Single edits to a minibinder against a DUF1801 domain-containing protein

The target was a DUF1801 domain-containing protein from Pseudomonadota.

Target sequence: MDELEHPFKDEIQRLRACILAVDPSIAEGIKWKAPSFRTSEYFATTNLRAKGATGVILHLGAKVRDAPPGGVKIKDPDGLLKWLAGDRAMVEFKTGQDLEDHAESFQALIRQWIRYL

Starting binder sequence: SREAARDLAAIRSILERQGAGRVLALADDPRFRRALRRRLRRLKRLVRRADPDDPELPVHIGLELERIDEFARGQPRVRRRFRRLAAAIARHLQ

Predicted complex (target, then binder):
């Protein structure tokens, strides 16, 4: 397998490592040809964006459940989340440095998010 | 891109022709059928309103397909019919 098929390999590798480091229960898989992450359920799927930006969609997977009362509630002091629905949000990093600058804040978001799974 | 627009148009056509109606016709329980109808309408709306150049679109559509499949797990005939619809859609997500 040729690792060099990814146009922004370094950015993808940094993002993957950052997510996996949050908790030992987090495992990687592939969904729709993109790195994706799960505990008991898939909750995050990456998307490589133009010019080396990376995106991650946070969600609650496929299991049938009602949304939590009042939606998923996350402390996000750096404003990293772009909410798409009460149970779905996106984070974008414009560069690898942008990820490094916000890595702890991003990991804190994931730590909170996975409690809803 | 022109290819992404063609794929999205194909997905829209599949949903209209093969459609929610054929899947719903197999749902005998009224409560299950109503909930299934709402989920299929959400998928149709997502696809109708989608920007073909949205890079997250395959993830959004794929997740909705998986959610409907899981919702139908207790209804084997419905799930089987839905999986054929989902497979046709999935050919255009890649």
């Amino acid at each position: 397998m040729d690792e060099l098929e990814h146009p922004f390999k370094d950015e993808i590798q940094r993002l993957r490592a950052c997510i996996l480091a949050v908790d030992p229960s987090i495992a990687e898989g592939i969904k729709w040809k993109a790195p994706s992450f799960r505990t008991s359920e898939y909750f995050a799927t990456t998307n490589l964006r133009a010019k080396g930006a990376t995106g991650v969609i946070l969600h609650l997977g496929a299991k049938v459940r009602d949304a939590p009362p009042g939606g998923v509630k996350i402390k996000d002091p750096d404003g990293l989340l772009k909410w798409l629905a009460g149970d779905r949000a996106m984070v974008e990093f414009k560069t690898g440095q942008d990820l490094e600058d916000h890595a702890e804040s991003f990991q804190a978001l994931i730590r909170q998010w996975i409690r809803y799974l | 891109s022109r290819e992404a627009a063609r794929d999205l148009a194909a997905i829209r056509s599949i949903l209209e022709r093969q459609g929610a109606g054929r899947v719903l016709a197999l749902a005998d329980d009224p409560r299950f059928r109503r909930a299934l109808r709402r989920r299929l309408r959400r998928l149709k709306r997502l696809v109708r309103r989608a920007d073909p150049d949205d890079p997250e679109l395959p993830v959004h559509i794929g997740l909705e397909l998986e959610r409907i499949d899981e919702f139908a797990r207790g209804q084997p005939r419905v799930r089987r019919r839905f999986r054929r619809l989902a497979a046709a859609i999935a050919r255009h997500l890649q």

Every structure and every effect on binding described here was predicted by computation, and none was measured.

1. The edit p.Glu56Ile, in binder helix 3, was predicted to be tolerated, with no clear change from the parent (the best design so far, here the starting sequence). Glu56 had formed a hydrogen bond with target Asn47 and a salt bridge with target Arg49. Isoleucine gave up both, stayed against target Ile57 and Met90, and reached target Leu84. The added nonpolar contact may have offset the polar losses. The edit was not kept.

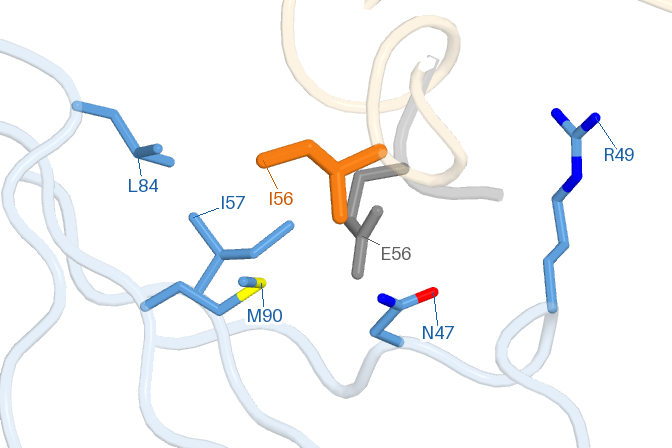
The site of p.Glu56Ile, with the old side chain in gray, the new one in orange, and target Asn47, Arg49, Ile57, Leu84 and Met90 in blue. Only one of the repeated predictions is pictured each time, with dashes for its possible hydrogen bonds; the discussion ignores those that don't recur across predictions.

2. Further along helix 3, p.Glu66Asp was predicted to be advantageous. Aspartate preserved the salt bridge to target Lys31 and the contact with target Trp32, and added a hydrogen bond to that tryptophan. The shorter side chain apparently placed its carboxylate where it could serve both partners. Although binder Glu56 lost its hydrogen bond and salt bridge, this mutant became the parent.

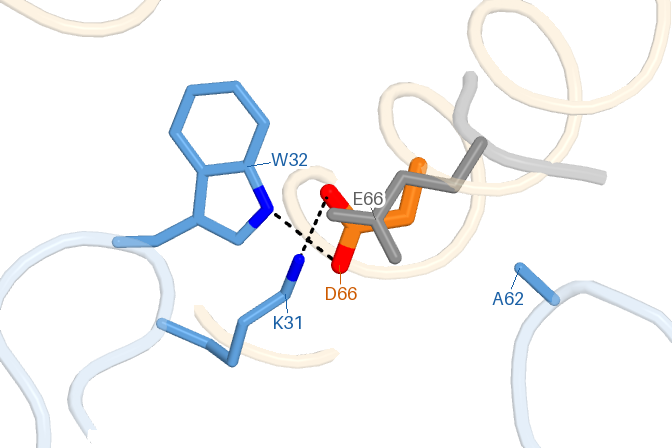
The edit p.Glu66Asp beside target Lys31, Trp32 and Ala62.

3. For p.Glu56Ala, the predicted effect was advantageous. In the parent, Glu56 lay against target Ile57 and Met90, close to the negative charge of target Glu92. Alanine touched only Ile57, while binder Pro55 settled on target Met90 and binder Val59 and Leu63 met target Trp32. Relief of charge repulsion may have contributed, as may the new neighboring contacts. The edit was carried forward.

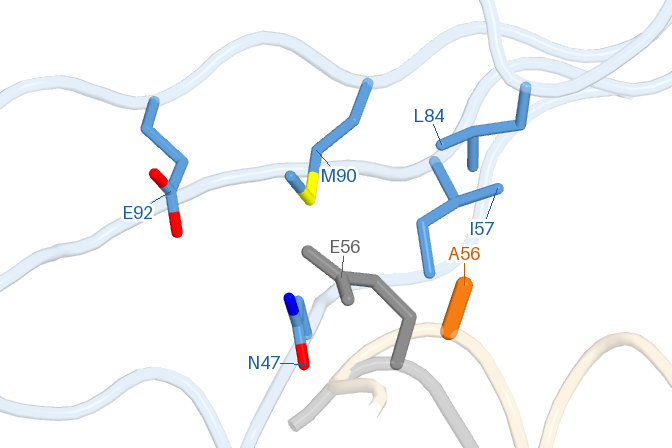
The edit p.Glu56Ala among target Asn47, Ile57, Leu84, Met90 and Glu92.

4. The helix 3 edit p.Leu63Val was predicted to be damaging. Leu63 had spanned target Trp32, His59, Gly61 and Arg88, whereas valine reached only His59 and Arg88. The shorter, beta-branched side chain probably filled this site less well, and new salt bridges from binder Glu64 and Arg67 to target Arg88 and Asp87, respectively, did not make up the difference. Leucine was retained.

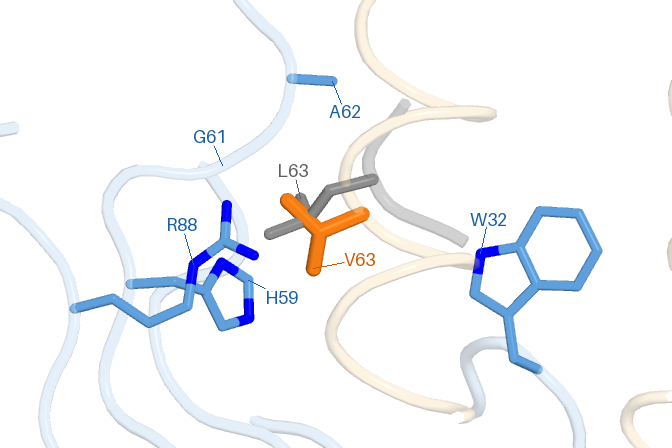
The edit p.Leu63Val with target Trp32, His59, Gly61 and Arg88.

5. Introducing an aromatic ring with p.Ala56Tyr was predicted to be tolerated, leaving the mutant about level with the parent. Where alanine had touched only target Ile57, tyrosine also contacted target Asn47, Gly55, Val56, Met90 and Glu92, and hydrogen-bonded to the Val56 backbone. The binder shifted, however, separating its Pro55 from target Met90 and its Val59 from target Trp32. Gains and losses seemed to cancel, and alanine stayed.

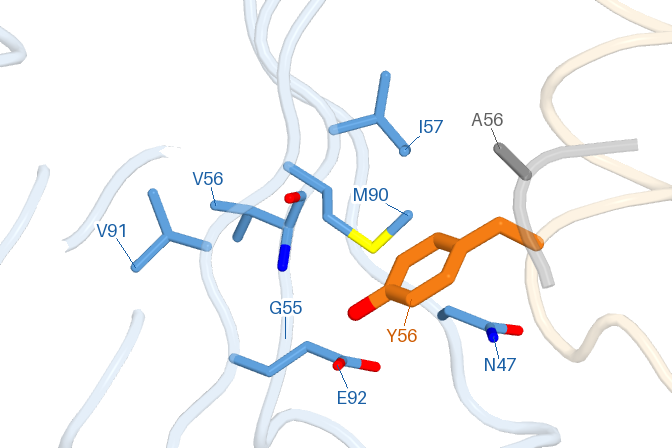
The edit p.Ala56Tyr with target Asn47, Gly55, Val56, Ile57, Met90 and Glu92.

6. The edit p.Leu63Arg was predicted to be severely damaging and was discarded. The mutant could not be placed reliably on the target, so its contacts were unknown. Because leucine had rested against target Arg88, a longer, positively charged side chain may have brought both crowding and repulsion.

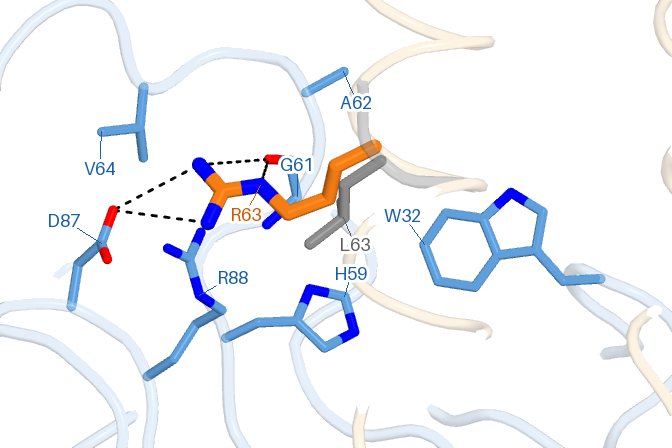
The edit p.Leu63Arg near target Trp32, His59, Asp87 and Arg88.

7. In helix 3, p.Val59Arg was predicted to be tolerated, with little net effect. Valine had lain against target Trp32, Thr45 and Ile57; arginine contacted target Ala34 and Thr45 in a shifted complex. Binder Leu63 left target Trp32, but binder Glu64 gained a salt bridge to target Arg88, suggesting that the rearrangement compensated for lost packing. The parent was unchanged.

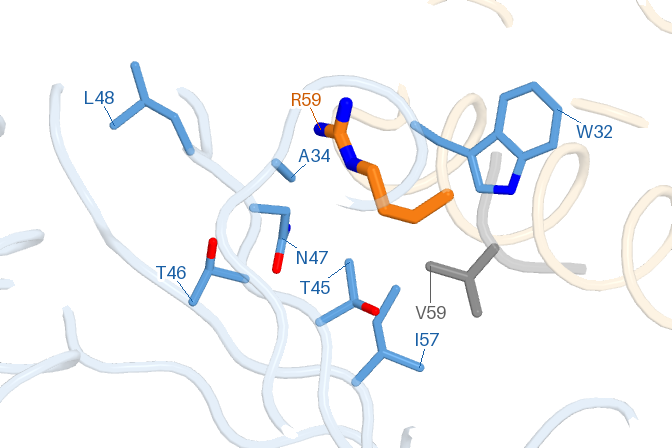
The edit p.Val59Arg with target Trp32, Ala34, Thr45 and Ile57.

8. A strongly damaging effect was predicted for p.Leu63Phe, which gave no dependable model of the complex. Phenylalanine is hydrophobic like leucine, so nonpolar character alone appeared insufficient. Its broad, rigid ring may not have fitted the space between target Trp32, His59, Gly61 and Arg88. The edit was dropped.

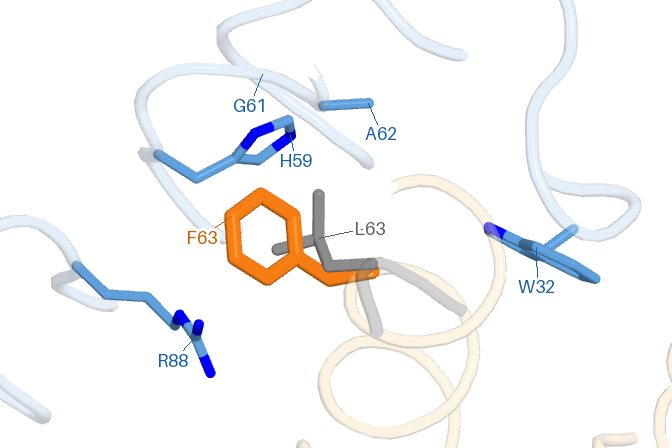
The edit p.Leu63Phe among target Trp32, His59, Gly61 and Arg88.

9. The edit p.Asp66Val was predicted to be highly damaging, and the binder's position became uncertain. A valine side chain could supply neither the salt bridge to target Lys31 nor the hydrogen bond to target Trp32, which plausibly accounted for the decline. The parent kept aspartate.

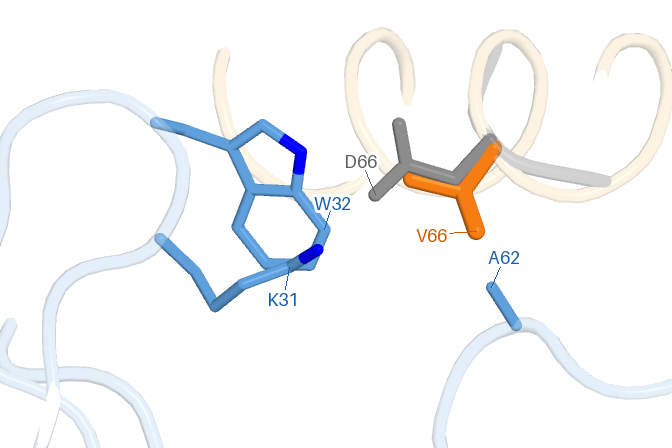
The p.Asp66Val mutant laid onto the parent's pose, with target Lys31, Trp32 and Ala62.

10. Adding a side chain in helix 3 with p.Gly62Leu was predicted to be damaging. The glycine backbone had hydrogen-bonded to target Trp32, and leucine replaced that bond with a packing contact. Binder Leu65 and Asp69 now touched the tryptophan, while binder Val59 and Leu63 lost it. Glycine probably left room for the indole ring to approach the helix closely, and it was retained.

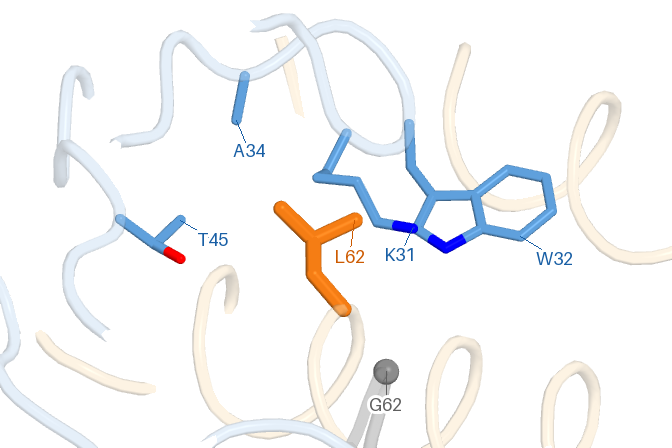
The edit p.Gly62Leu beside target Lys31, Trp32, Ala34 and Thr45.

11. For p.Leu63Asp, the prediction was severely damaging, with no trustworthy bound arrangement. An acid might have paired with target Arg88, but aspartate lacks leucine's nonpolar surface and is costly to remove from water. Together with the valine, arginine and phenylalanine mutants, this suggested that the site depended on both the shape and the hydrophobicity of leucine. The edit was not kept.

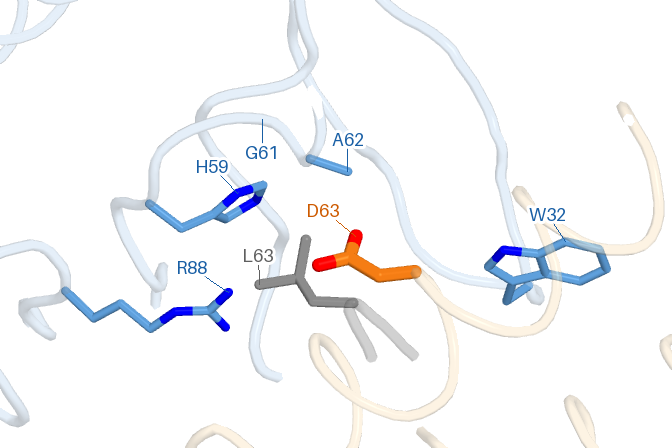
The edit p.Leu63Asp with target Trp32, His59, Gly61 and Arg88.

12. The charge reversal p.Asp7Lys, in helix 1, was predicted to be advantageous. Both side chains only grazed target Arg49, so direct contacts did not explain the result. Elsewhere, the backbone of binder Pro52 gained a hydrogen bond to target Arg49, and binder Leu93 and Gln94 met target Trp32 and Leu48, respectively. The benefit may therefore have been indirect. This mutant became the parent.

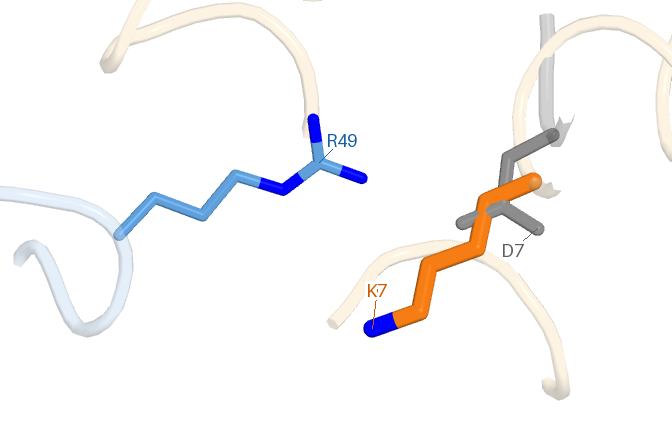
The edit p.Asp7Lys and target Arg49.

13. In helix 4, p.Ala90Ile was predicted to be advantageous. Alanine had scarcely reached target Lys33, whereas isoleucine rested against both that residue and target Trp32. The larger nonpolar group probably covered part of the indole ring and the hydrocarbon portion of the lysine, outweighing the lost contact between binder Leu93 and target Trp32. The edit was carried forward.

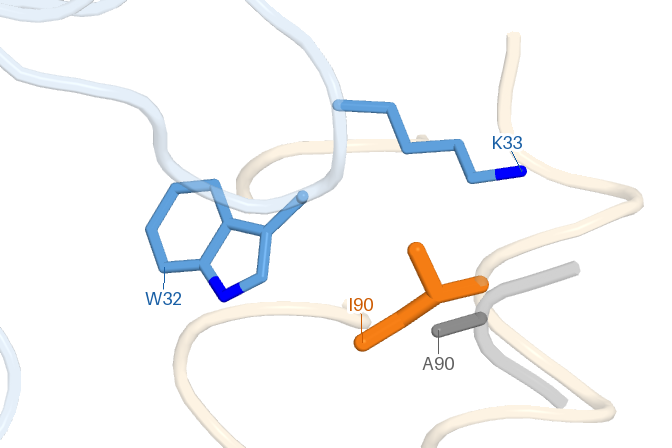
The edit p.Ala90Ile beside target Trp32 and Lys33.

14. The helix 3 edit p.His60Gln was predicted to be strongly damaging. Histidine had both lain against target Arg88 and hydrogen-bonded to it, but glutamine made only marginal contact with target Leu84 and Arg88. Binder Ala56 also parted from target Ile57, and binder Val59 from target His59. Although glutamine can form hydrogen bonds, it apparently could not reproduce the geometry of the ring. Histidine stayed.

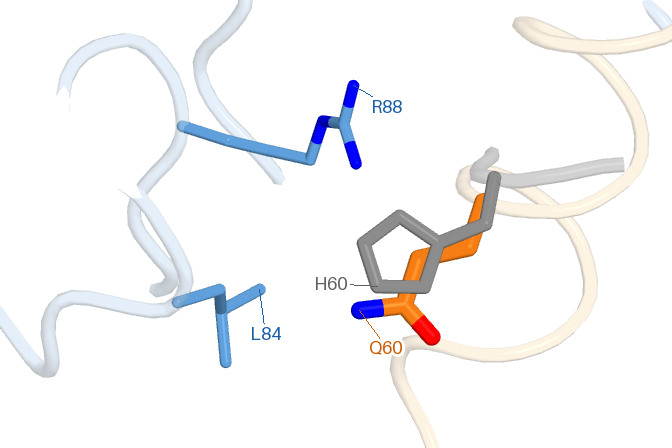
The edit p.His60Gln with target Leu84 and Arg88.

15. In the loop before helix 3, p.Pro55Gln was predicted to be highly damaging. Proline had sat against target Met90, while glutamine merely brushed target Asn47 and Glu92. Binder Ala56, Val59 and Gln94 also lost contact with target Ile57, His59 and Lys33, respectively. Proline may have supplied both a nonpolar surface and a rigid entry into the helix. The parent was unchanged.

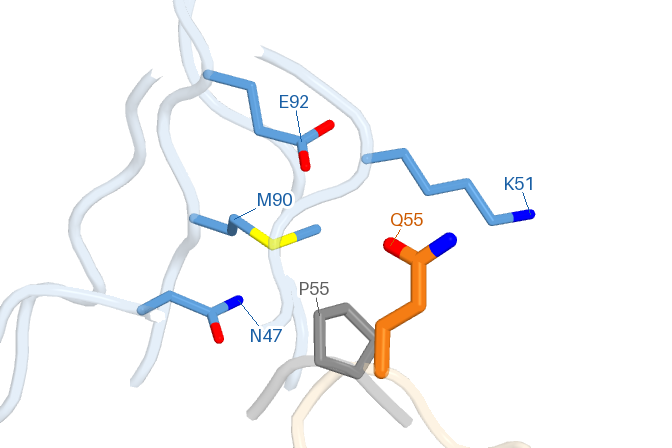
The edit p.Pro55Gln near target Asn47, Lys51, Met90 and Glu92.

16. A damaging effect was predicted for p.Val59Met. Methionine touched the same target residues as valine (Trp32, Thr45, Ile57 and His59), so its own contacts offered no explanation. Nearby, binder Pro52 and Pro58 lost their hold on target Arg49, and binder Pro55 left target Met90. Since the long arginine had been tolerated in an earlier parent, disturbance of these prolines was a likelier cause than length alone. Valine was retained.

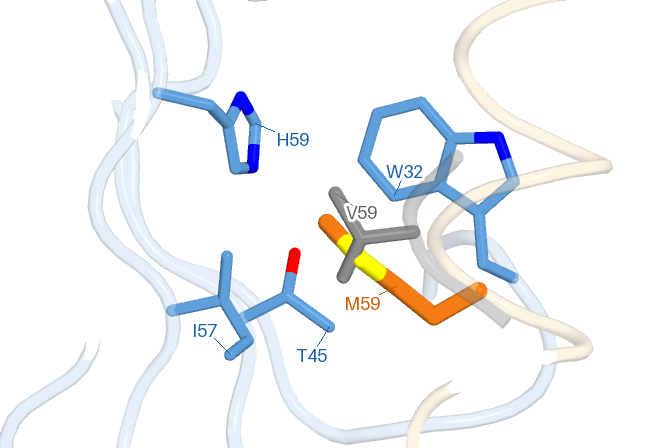
The edit p.Val59Met among target Trp32, Thr45, Ile57 and His59.

17. The edit p.Phe71Leu, in helix 3, was predicted to be tolerated and essentially neutral. Neither residue made persistent contact with the target, consistent with a position outside the interface that could accept either hydrophobic side chain. The edit was not carried forward.

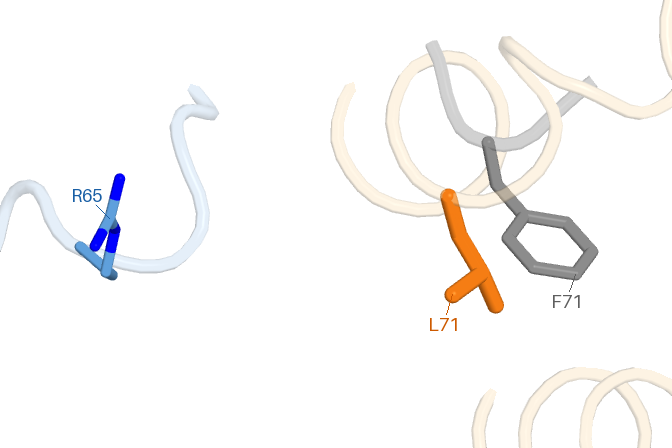
The edit p.Phe71Leu and target Arg65.

18. Reversing a charge with p.Asp66Lys was predicted to be severely damaging, and no reliable complex emerged. The edit removed the carboxylate that had engaged target Lys31 and Trp32, and presumably set one positive charge against another. Like the valine mutant, it pointed to a need for an acid here, and it was discarded.

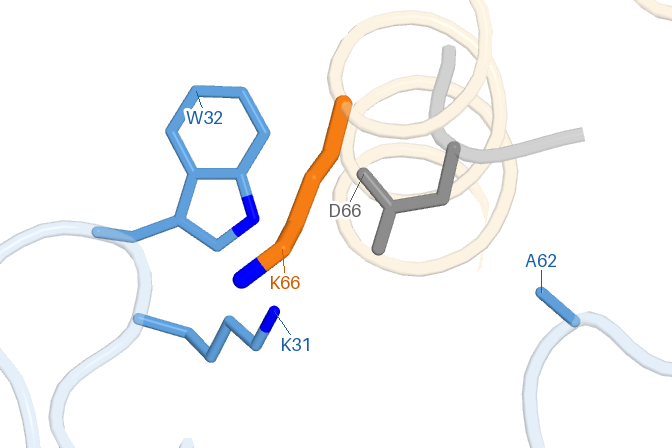
The edit p.Asp66Lys with target Lys31, Trp32 and Ala62.

The best design overall was mutant 13, which combined p.Asp7Lys, p.Glu56Ala, p.Glu66Asp and p.Ala90Ile. Together these edits were predicted to be highly advantageous relative to the starting binder, and the interface was modelled with confidence.

Final binder sequence: SREAARKLAAIRSILERQGAGRVLALADDPRFRRALRRRLRRLKRLVRRADPDDPALPVHIGLELDRIDEFARGQPRVRRRFRRLAAAIIRHLQ

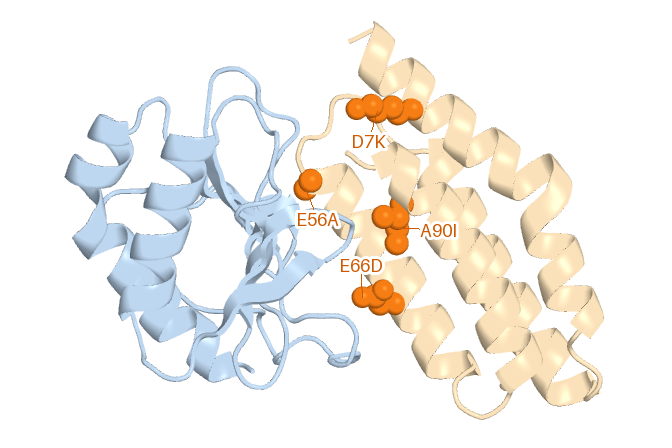
The whole final complex, with the target in pale blue, the binder in pale orange and the side chains that differ from the start as orange spheres.

The predictions favored a binder whose helix 3 carried the interface, with target Trp32 as a shared partner of several residues. On the binder, they favored leucine at position 63, between target Trp32 and Arg88; histidine at 60, bonded to target Arg88; and an acid at 66, preferably aspartate, engaging target Lys31 and Trp32. Binder Gly62 offered its backbone to that tryptophan, while Val59 and the helix 4 residue Ile90 gave it nonpolar contact. Proline was preferred at binder position 55, against target Met90. At binder position 56, alanine was favored over glutamate near target Glu92, with tyrosine doing about as well as alanine. Lysine was favored over aspartate at binder position 7, for no evident direct reason.

The predictions weighed most heavily against a charged residue or phenylalanine at binder position 63, loss of the acid at 66, and glutamine in place of Pro55 or His60. They also disfavored valine at 63, leucine at 62 and methionine at 59. Extra bulk was favored at position 90, where alanine had fallen short of the target, but brought no predicted gain at the helix 3 positions where it was tried.